User: What is the target?

Advisor: It is a YheU family protein from Vibrio, possibly just one domain of it.

User: Here is the target sequence: MRIPHHLLSEETFESLVSQFVSEVEGSDLDPTLFSDRVQSAKDLIEKGEIIILFSEMEEAPFLLTKSQCIERFKRIPEYLS

And the starting nanobody: QVQLVESGGGSVQAGGSLRLSCAASGSISSVHAVGWFRQAPGKEREGVAALETRKGRQYYANSVKGRFTVSLDNAKNTVYLQMNSLKPEDTALYYCAAFNVKKNPDGRFILKVYWGQGTQVTVSA

Predicted starting complex, target first:
């Protein structure tokens, strides 16, 4: 299911994005660079360029780009779908 | 655990209005979001409208924007869907849902969805 970021609390959204950035880019970056990476990811999610997906099967969130969604699903999933 | 019971479905002519209600047995304000889904015969279930419970941010499907309004009455522990300017294509079984994002003991985030049983809305031409 694609979840609009507005349906998450600000705290949950921040924590989710921070965890994603830490897992993808590593957490050994300079704290300023890490904060910038988190903000950039949040901005891309707000623009709809990064998609938040929860799978019933896996229960874990996926953060995918539009290109990754098209490759995996042949389309960009609609919100709440 | 949250249990949800929908009411207010029925038959109406095109252009009419209906108000759906969703009564919750648990604290609905403790989940991240509440919303409405619908499923027409032979179609997949689709999201209609949702509301984030702390700040009241709303989401609407493009097909219902300007016609439907989601709201939450915390005192009554009830979610509403006001449906105006109804069209035959709005005919469906409407489900209330509550969403919670939880962090597992292993540190992973999961989505929990609590579903109602649904209420039928039929819009005749």
């Amino acid at each position: 299911m694609r979840i609009p970021h507005h349906l998450l609390s600000e705290e949950t959204f921040e924590s989710l994005v921070s965890q994603f950035v830490s897992e993808v880019e590593g957490s050994d970056l300079d704290p300023t660079l890490f904060s910038d990476r988190v903000q950039s990811a949040k901005d891309l999610i707000e623009k709809g360029e990064i998609i938040i997906l929860f799978s019933e099967m896996e229960e874990a969130p996926f953060l995918l780009t539009k290109s990754q969604c098209i490759e995996r699903f042949k389309r960009i999933p609609e919100y709440l779908s | 655990q949250v249990q949800l019971v929908e009411s207010g479905g029925g038959s109406v002519q095109a252009g009419g209005s209906l108000r759906l209600s969703c009564a919750a047995s648990g604290s609905i304000s403790s989940v991240h979001a509440v919303g409405w889904f619908r499923q027409a015969p032979g179609k997949e279930r689709e999201g209609v409208a949702a509301l984030e419970t702390r700040k009241g941010r709303q989401y609407y499907a493009n097909s219902v924007k300007g016609r439907f309004t989601v709201s939450l009455d915390n005192a009554k522990n009830t979610v509403y869907l006001q449906m105006n300017s109804l069209k035959p294509e709005d005919t469906a079984l409407y489900y209330c849902a509550a969403f919670n994002v939880k962090k597992n003991p292993d540190g992973r985030f999961i989505l929990k969805v609590y579903w109602g049983q649904g209420t039928q809305v039929t819009v005749s031409a």

Where is the site?

Advisor: It spans the target's N-terminal stretch from M1 to Q19, a strand-and-loop region from F54 to P61, and the loop around Y79 and L80. Numbering is sequential along each chain, with no antibody scheme. All structures and binding outcomes here are computational estimates, and none has been measured.

User: Round one changes the binder's Y to F at position 59 in CDR2, plus R to E at 108 and L to P at 111 in CDR3. What happens?

Advisor: The calculation strongly disfavors it. Y59 originally rests against target P4, Y79 and L80, R108 grazes Q19, and L111 meets I3 and F54. Proline could distort CDR3, but the variant has no reliable pose to show which edit matters.

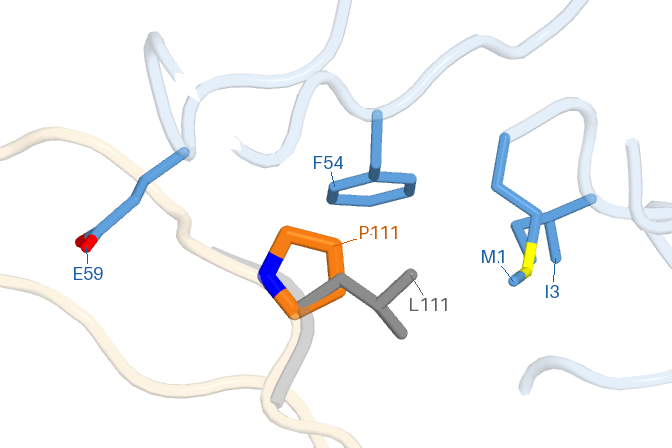
L to P at 111, overlaid on the earlier pose near I3 and F54, with the old side chain gray, the new orange and target residues blue. The close-ups each come from a single predicted structure, whose polar contacts are dashed; the description keeps to bonds found in a majority of the models.

User: What about K to Y at position 103 in CDR3?

Advisor: That is computed to be very unfavorable. K103 only brushes target Q19, so its contacts don't explain why the variant cannot be placed reliably.

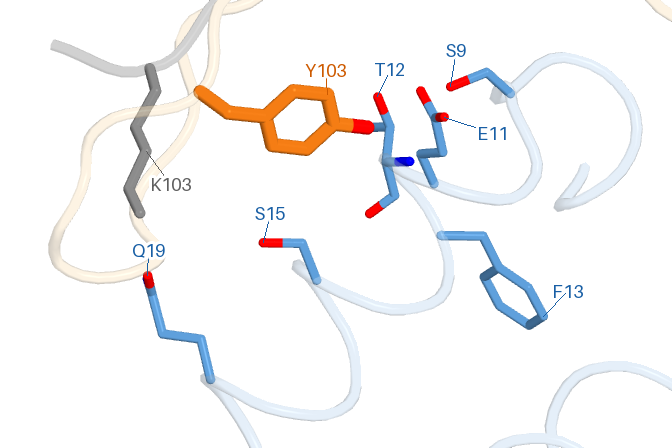
K to Y at 103, overlaid on the earlier pose near target T12, S15 and Q19.

User: Next is E to R at position 52 and R to S at 57 in CDR2, with I to T at 110 in CDR3.

Advisor: These are heavily disfavored, with no dependable pose. E52 lies against target H6 and L7, and I110 against E59. R57 hydrogen-bonds to H6 and forms a salt bridge with E10. Serine cannot replace that charge pair, though its share of the loss is unknown.

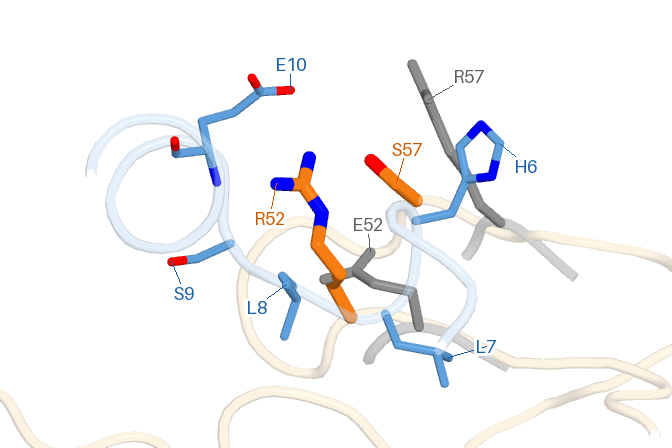
E to R at 52 and R to S at 57, beside target H6, L7 and E10.

User: And K to L at position 103?

Advisor: Leucine is computed to be very unfavorable too, again leaving the pose uncertain. Both replacements remove a positive charge, which may matter against this acidic target.

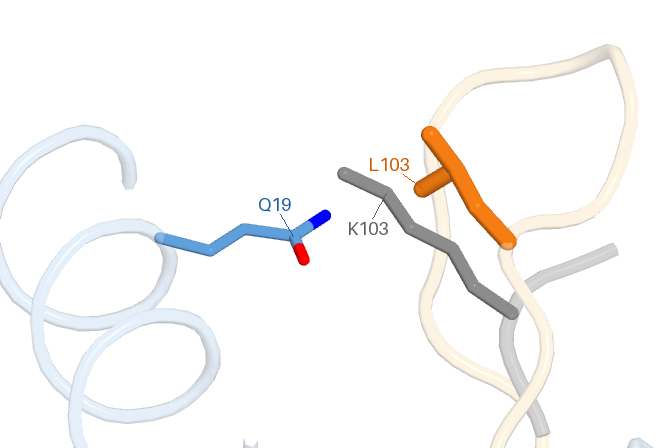
K to L at 103, beside target Q19.

User: How about R to S at position 54 in CDR2, Y to F at 59 and F to T at 109 in CDR3?

Advisor: The calculation disfavors the set and gives no trustworthy pose. Binder R54 only skims target S9 and E11, whereas F109 covers S15, L16, Q19 and P61. Threonine may be too small and polar there, but it is not tested alone.

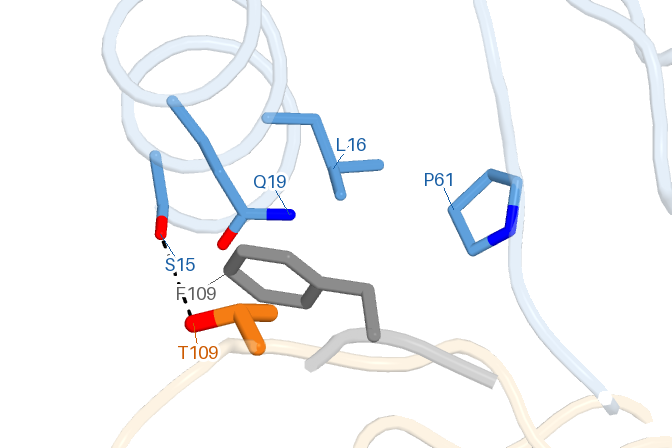
F to T at 109, with target S15, L16, Q19 and P61.

User: What of R to Y at position 57, F to I at 109 and L to A at 111?

Advisor: This is favored and becomes the best design so far. Y57 gives up arginine's hydrogen bond and salt bridge, lying against target H6 and L7 instead. I109 keeps S15, L16 and P61. A111 loses I3 but keeps F54 and makes a backbone hydrogen bond with E59, perhaps because a smaller side chain lets the loop approach.

Elsewhere, binder F99 reaches F54, framework R45 forms a salt bridge with E56, and G47 makes a backbone hydrogen bond with L80. No single edit can take the credit.

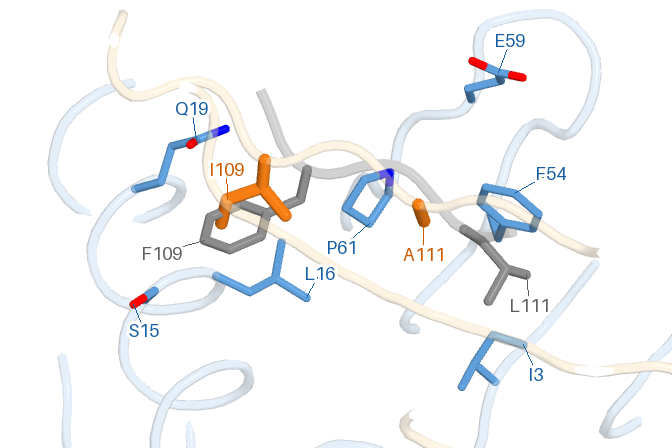
F to I at 109 and L to A at 111, near target L16, F54, E59 and P61.

User: Building on that, Y to L at position 57?

Advisor: It is computed to be unfavorable. Leucine keeps target H6 but loses L7, while binder A50 also loses L7 and H32 its hydrogen bond to T12. The broad ring probably seats this region better.

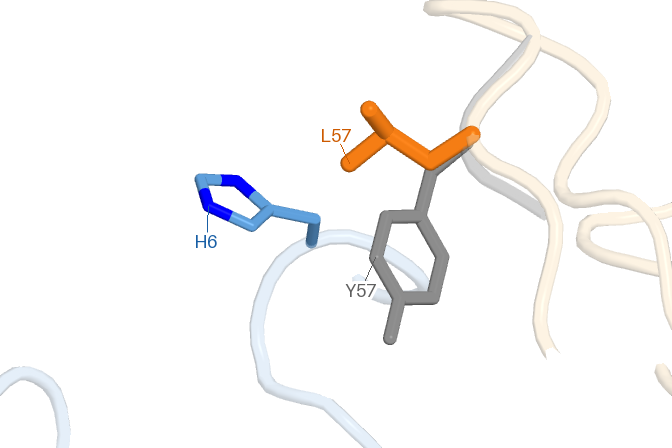
Y to L at 57 near target H6, with the old binder overlaid on the new pose.

User: And V to T at position 113 in CDR3?

Advisor: The calculation disfavors it sharply. Valine sits against target F54, whereas threonine only grazes F54 and E56, and binder K55 loses its salt bridge to E10. The two side chains are similar in shape, which suggests that polarity is the problem.

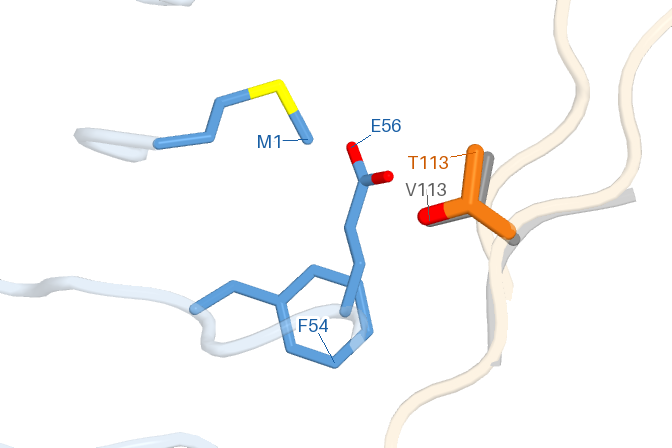
V to T at 113, with target M1, F54 and E56.

User: What about V to I at position 113?

Advisor: Isoleucine is favored, and joins the best design so far. It retains target F54 and reaches E56, so the extra carbon plausibly fills space while keeping the position nonpolar.

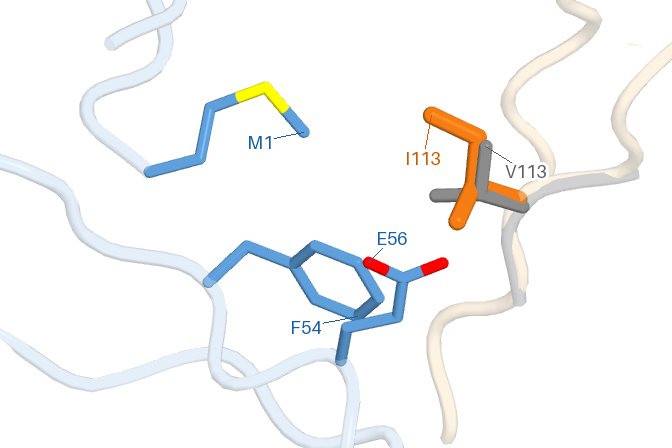
V to I at 113, with target M1, F54 and E56.

User: Now A to I at position 50 and Y to R at 59 in CDR2, with F to M at 99 in CDR3?

Advisor: Together they are computed to be highly unfavorable. I50 adds target L80 to its L7 contact, R59 trades L80 for P4, and M99 leaves L8 and F54 for L7. Binder K103 gains a hydrogen bond to S15, but H32 loses L8 and S9. Removing two aromatic rings may unsettle the hydrophobic packing.

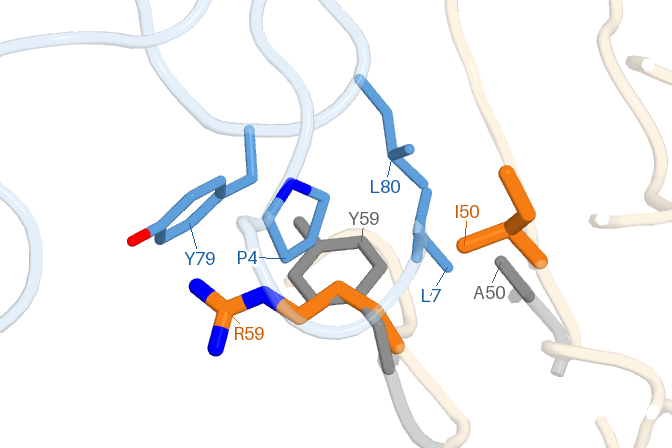
Y to R at 59 and A to I at 50, among target P4, L7, Y79 and L80.

User: And Y to L at position 57, F to L at 99 and G to W at 107 in CDR3?

Advisor: The combination is strongly disfavored and yields no reliable pose. It replaces the rings that meet target H6, L7, L8 and F54, and adds bulk where glycine skims Q19. Only the edit at 57 is known to be unfavorable by itself.

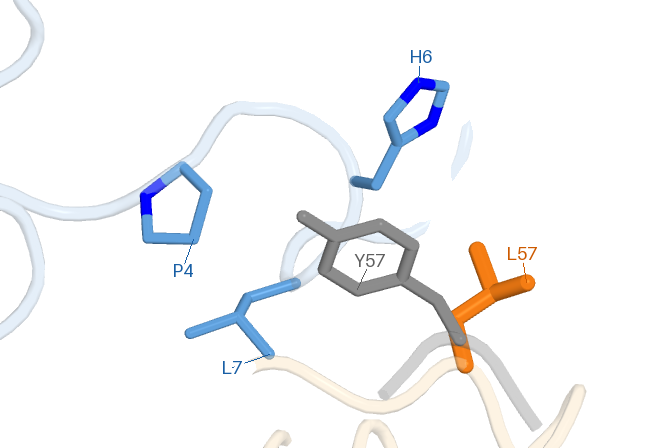
Y to L at 57, near target P4, H6 and L7.

User: What follows from K to L at position 55 in CDR2, I to V at 110 and I to P at 113?

Advisor: The computed result is very unfavorable. L55 cannot keep the salt bridge to target E10, P113 loses F54 and E56, and V110 grazes E59 as isoleucine does. Binder H32 shifts its hydrogen bonds from S9 and T12 to the backbone of H6 and L8, and F37 loses L80, suggesting a displaced interface.

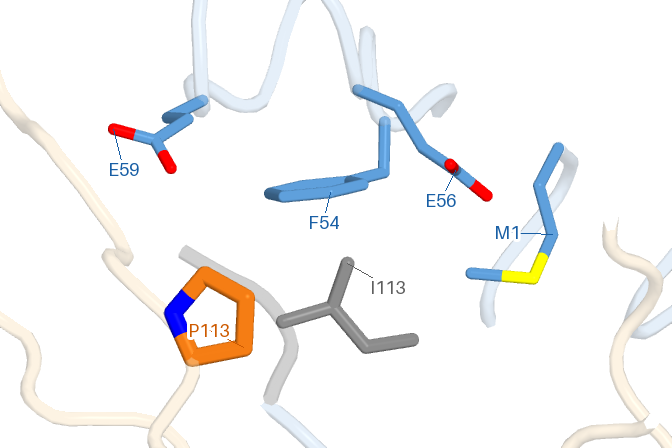
I to P at 113, with target M1, F54, E56 and E59.

User: What does Y to F at position 59 do alone?

Advisor: It is strongly disfavored by the calculation. The ring keeps target L80 but leaves Y79 for P4, L7 and S81, and binder K55 loses its salt bridge to E10. The hydroxyl may help position the ring, although no hydrogen bond to the target explains this.

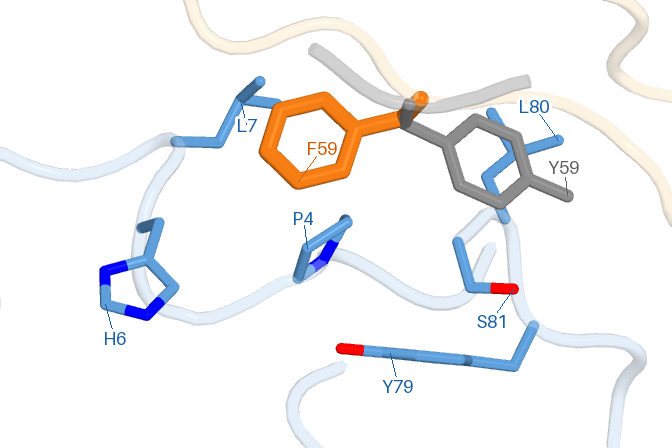
Y to F at 59, near target P4, L7, Y79, L80 and S81.

User: How about K to Y at position 55, I to K at 110 and I to H at 113?

Advisor: That set is computed to be very unfavorable, with no credible pose. It removes the charge paired with target E10, adds one near E59 and puts a polar ring by F54. Their effects cannot be separated.

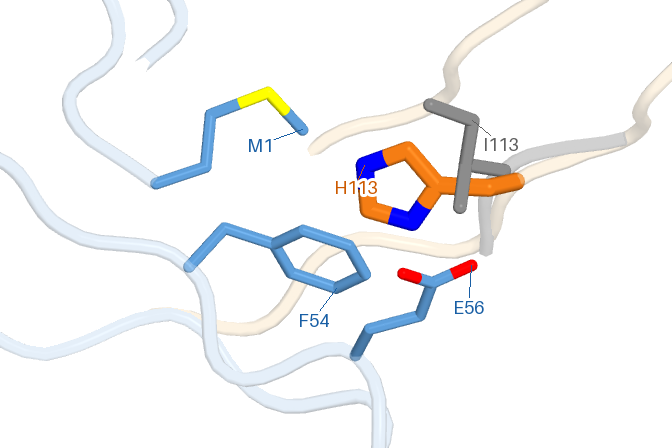
I to H at 113, overlaid on the earlier pose near target M1, F54 and E56.

User: And E to N at position 52?

Advisor: The calculation is essentially indifferent, so E52 stays. Asparagine keeps target L7 and adds a hydrogen bond to the H6 backbone, while binder W115 reaches M1. The negative charge appears dispensable, and the added contacts bring no clear predicted gain.

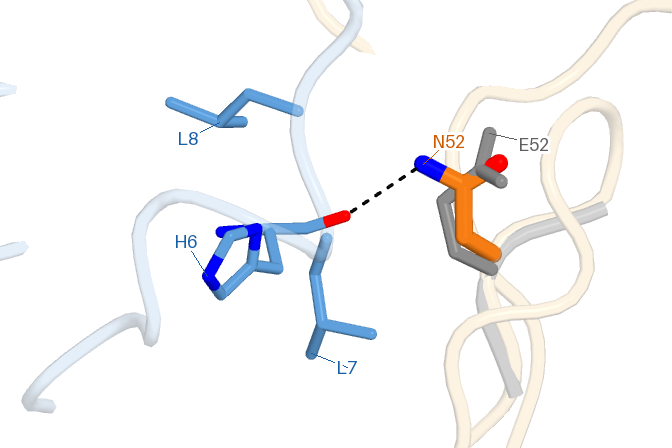
E to N at 52, beside target H6, L7 and L8.

User: What about H to M at position 32 in CDR1?

Advisor: It is computed to be favorable and is kept. Histidine touches target L8 and S9 and hydrogen-bonds to S9 and T12. Methionine gives up those bonds and nestles against L8, T12 and F54, a largely nonpolar pocket that likely suits its flexible chain. Binder V101 gains F54, while F99 and I113 pick up M1 and lose L8 and F54, respectively.

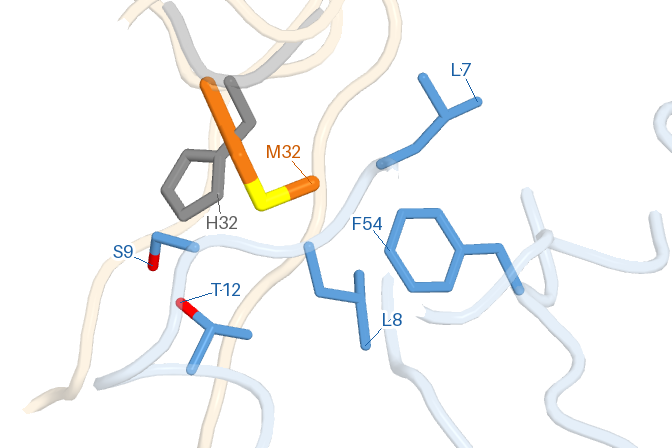
H to M at 32, among target L8, S9, T12 and F54.

User: Which design is best overall?

Advisor: The one carrying M32, Y57, I109, A111 and I113. The calculation strongly favors it over the start, and its predicted interface is confident.

Its sequence is: QVQLVESGGGSVQAGGSLRLSCAASGSISSVMAVGWFRQAPGKEREGVAALETRKGYQYYANSVKGRFTVSLDNAKNTVYLQMNSLKPEDTALYYCAAFNVKKNPDGRIIAKIYWGQGTQVTVSA

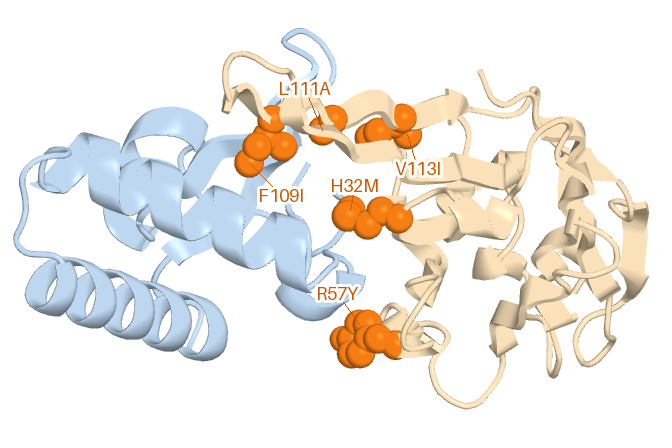
The final complex, with the target pale blue, the binder pale orange and side chains that differ from the start as orange spheres.

User: So what does this target want from a binder?

Advisor: The predictions favor nonpolar coverage of target F54 and its surroundings, supplied by binder M32, F99, V101 and A111, with I113 against M1 and E56. They favor tyrosine at 57 over H6 and L7, and at 59 against Y79 and L80. I109 covers L16 and P61, though its own contribution is not isolated. In the model, framework F37 meets M1 and L80, R45 and W115 engage E56, and G47 and A111 make backbone hydrogen bonds.

The predictions argue against threonine at 113, leucine at 57, phenylalanine at 59, and tyrosine or leucine in place of K103. Proline at 111 or 113 and replacement of K55 or F99 also look risky, but they appear only in combined edits.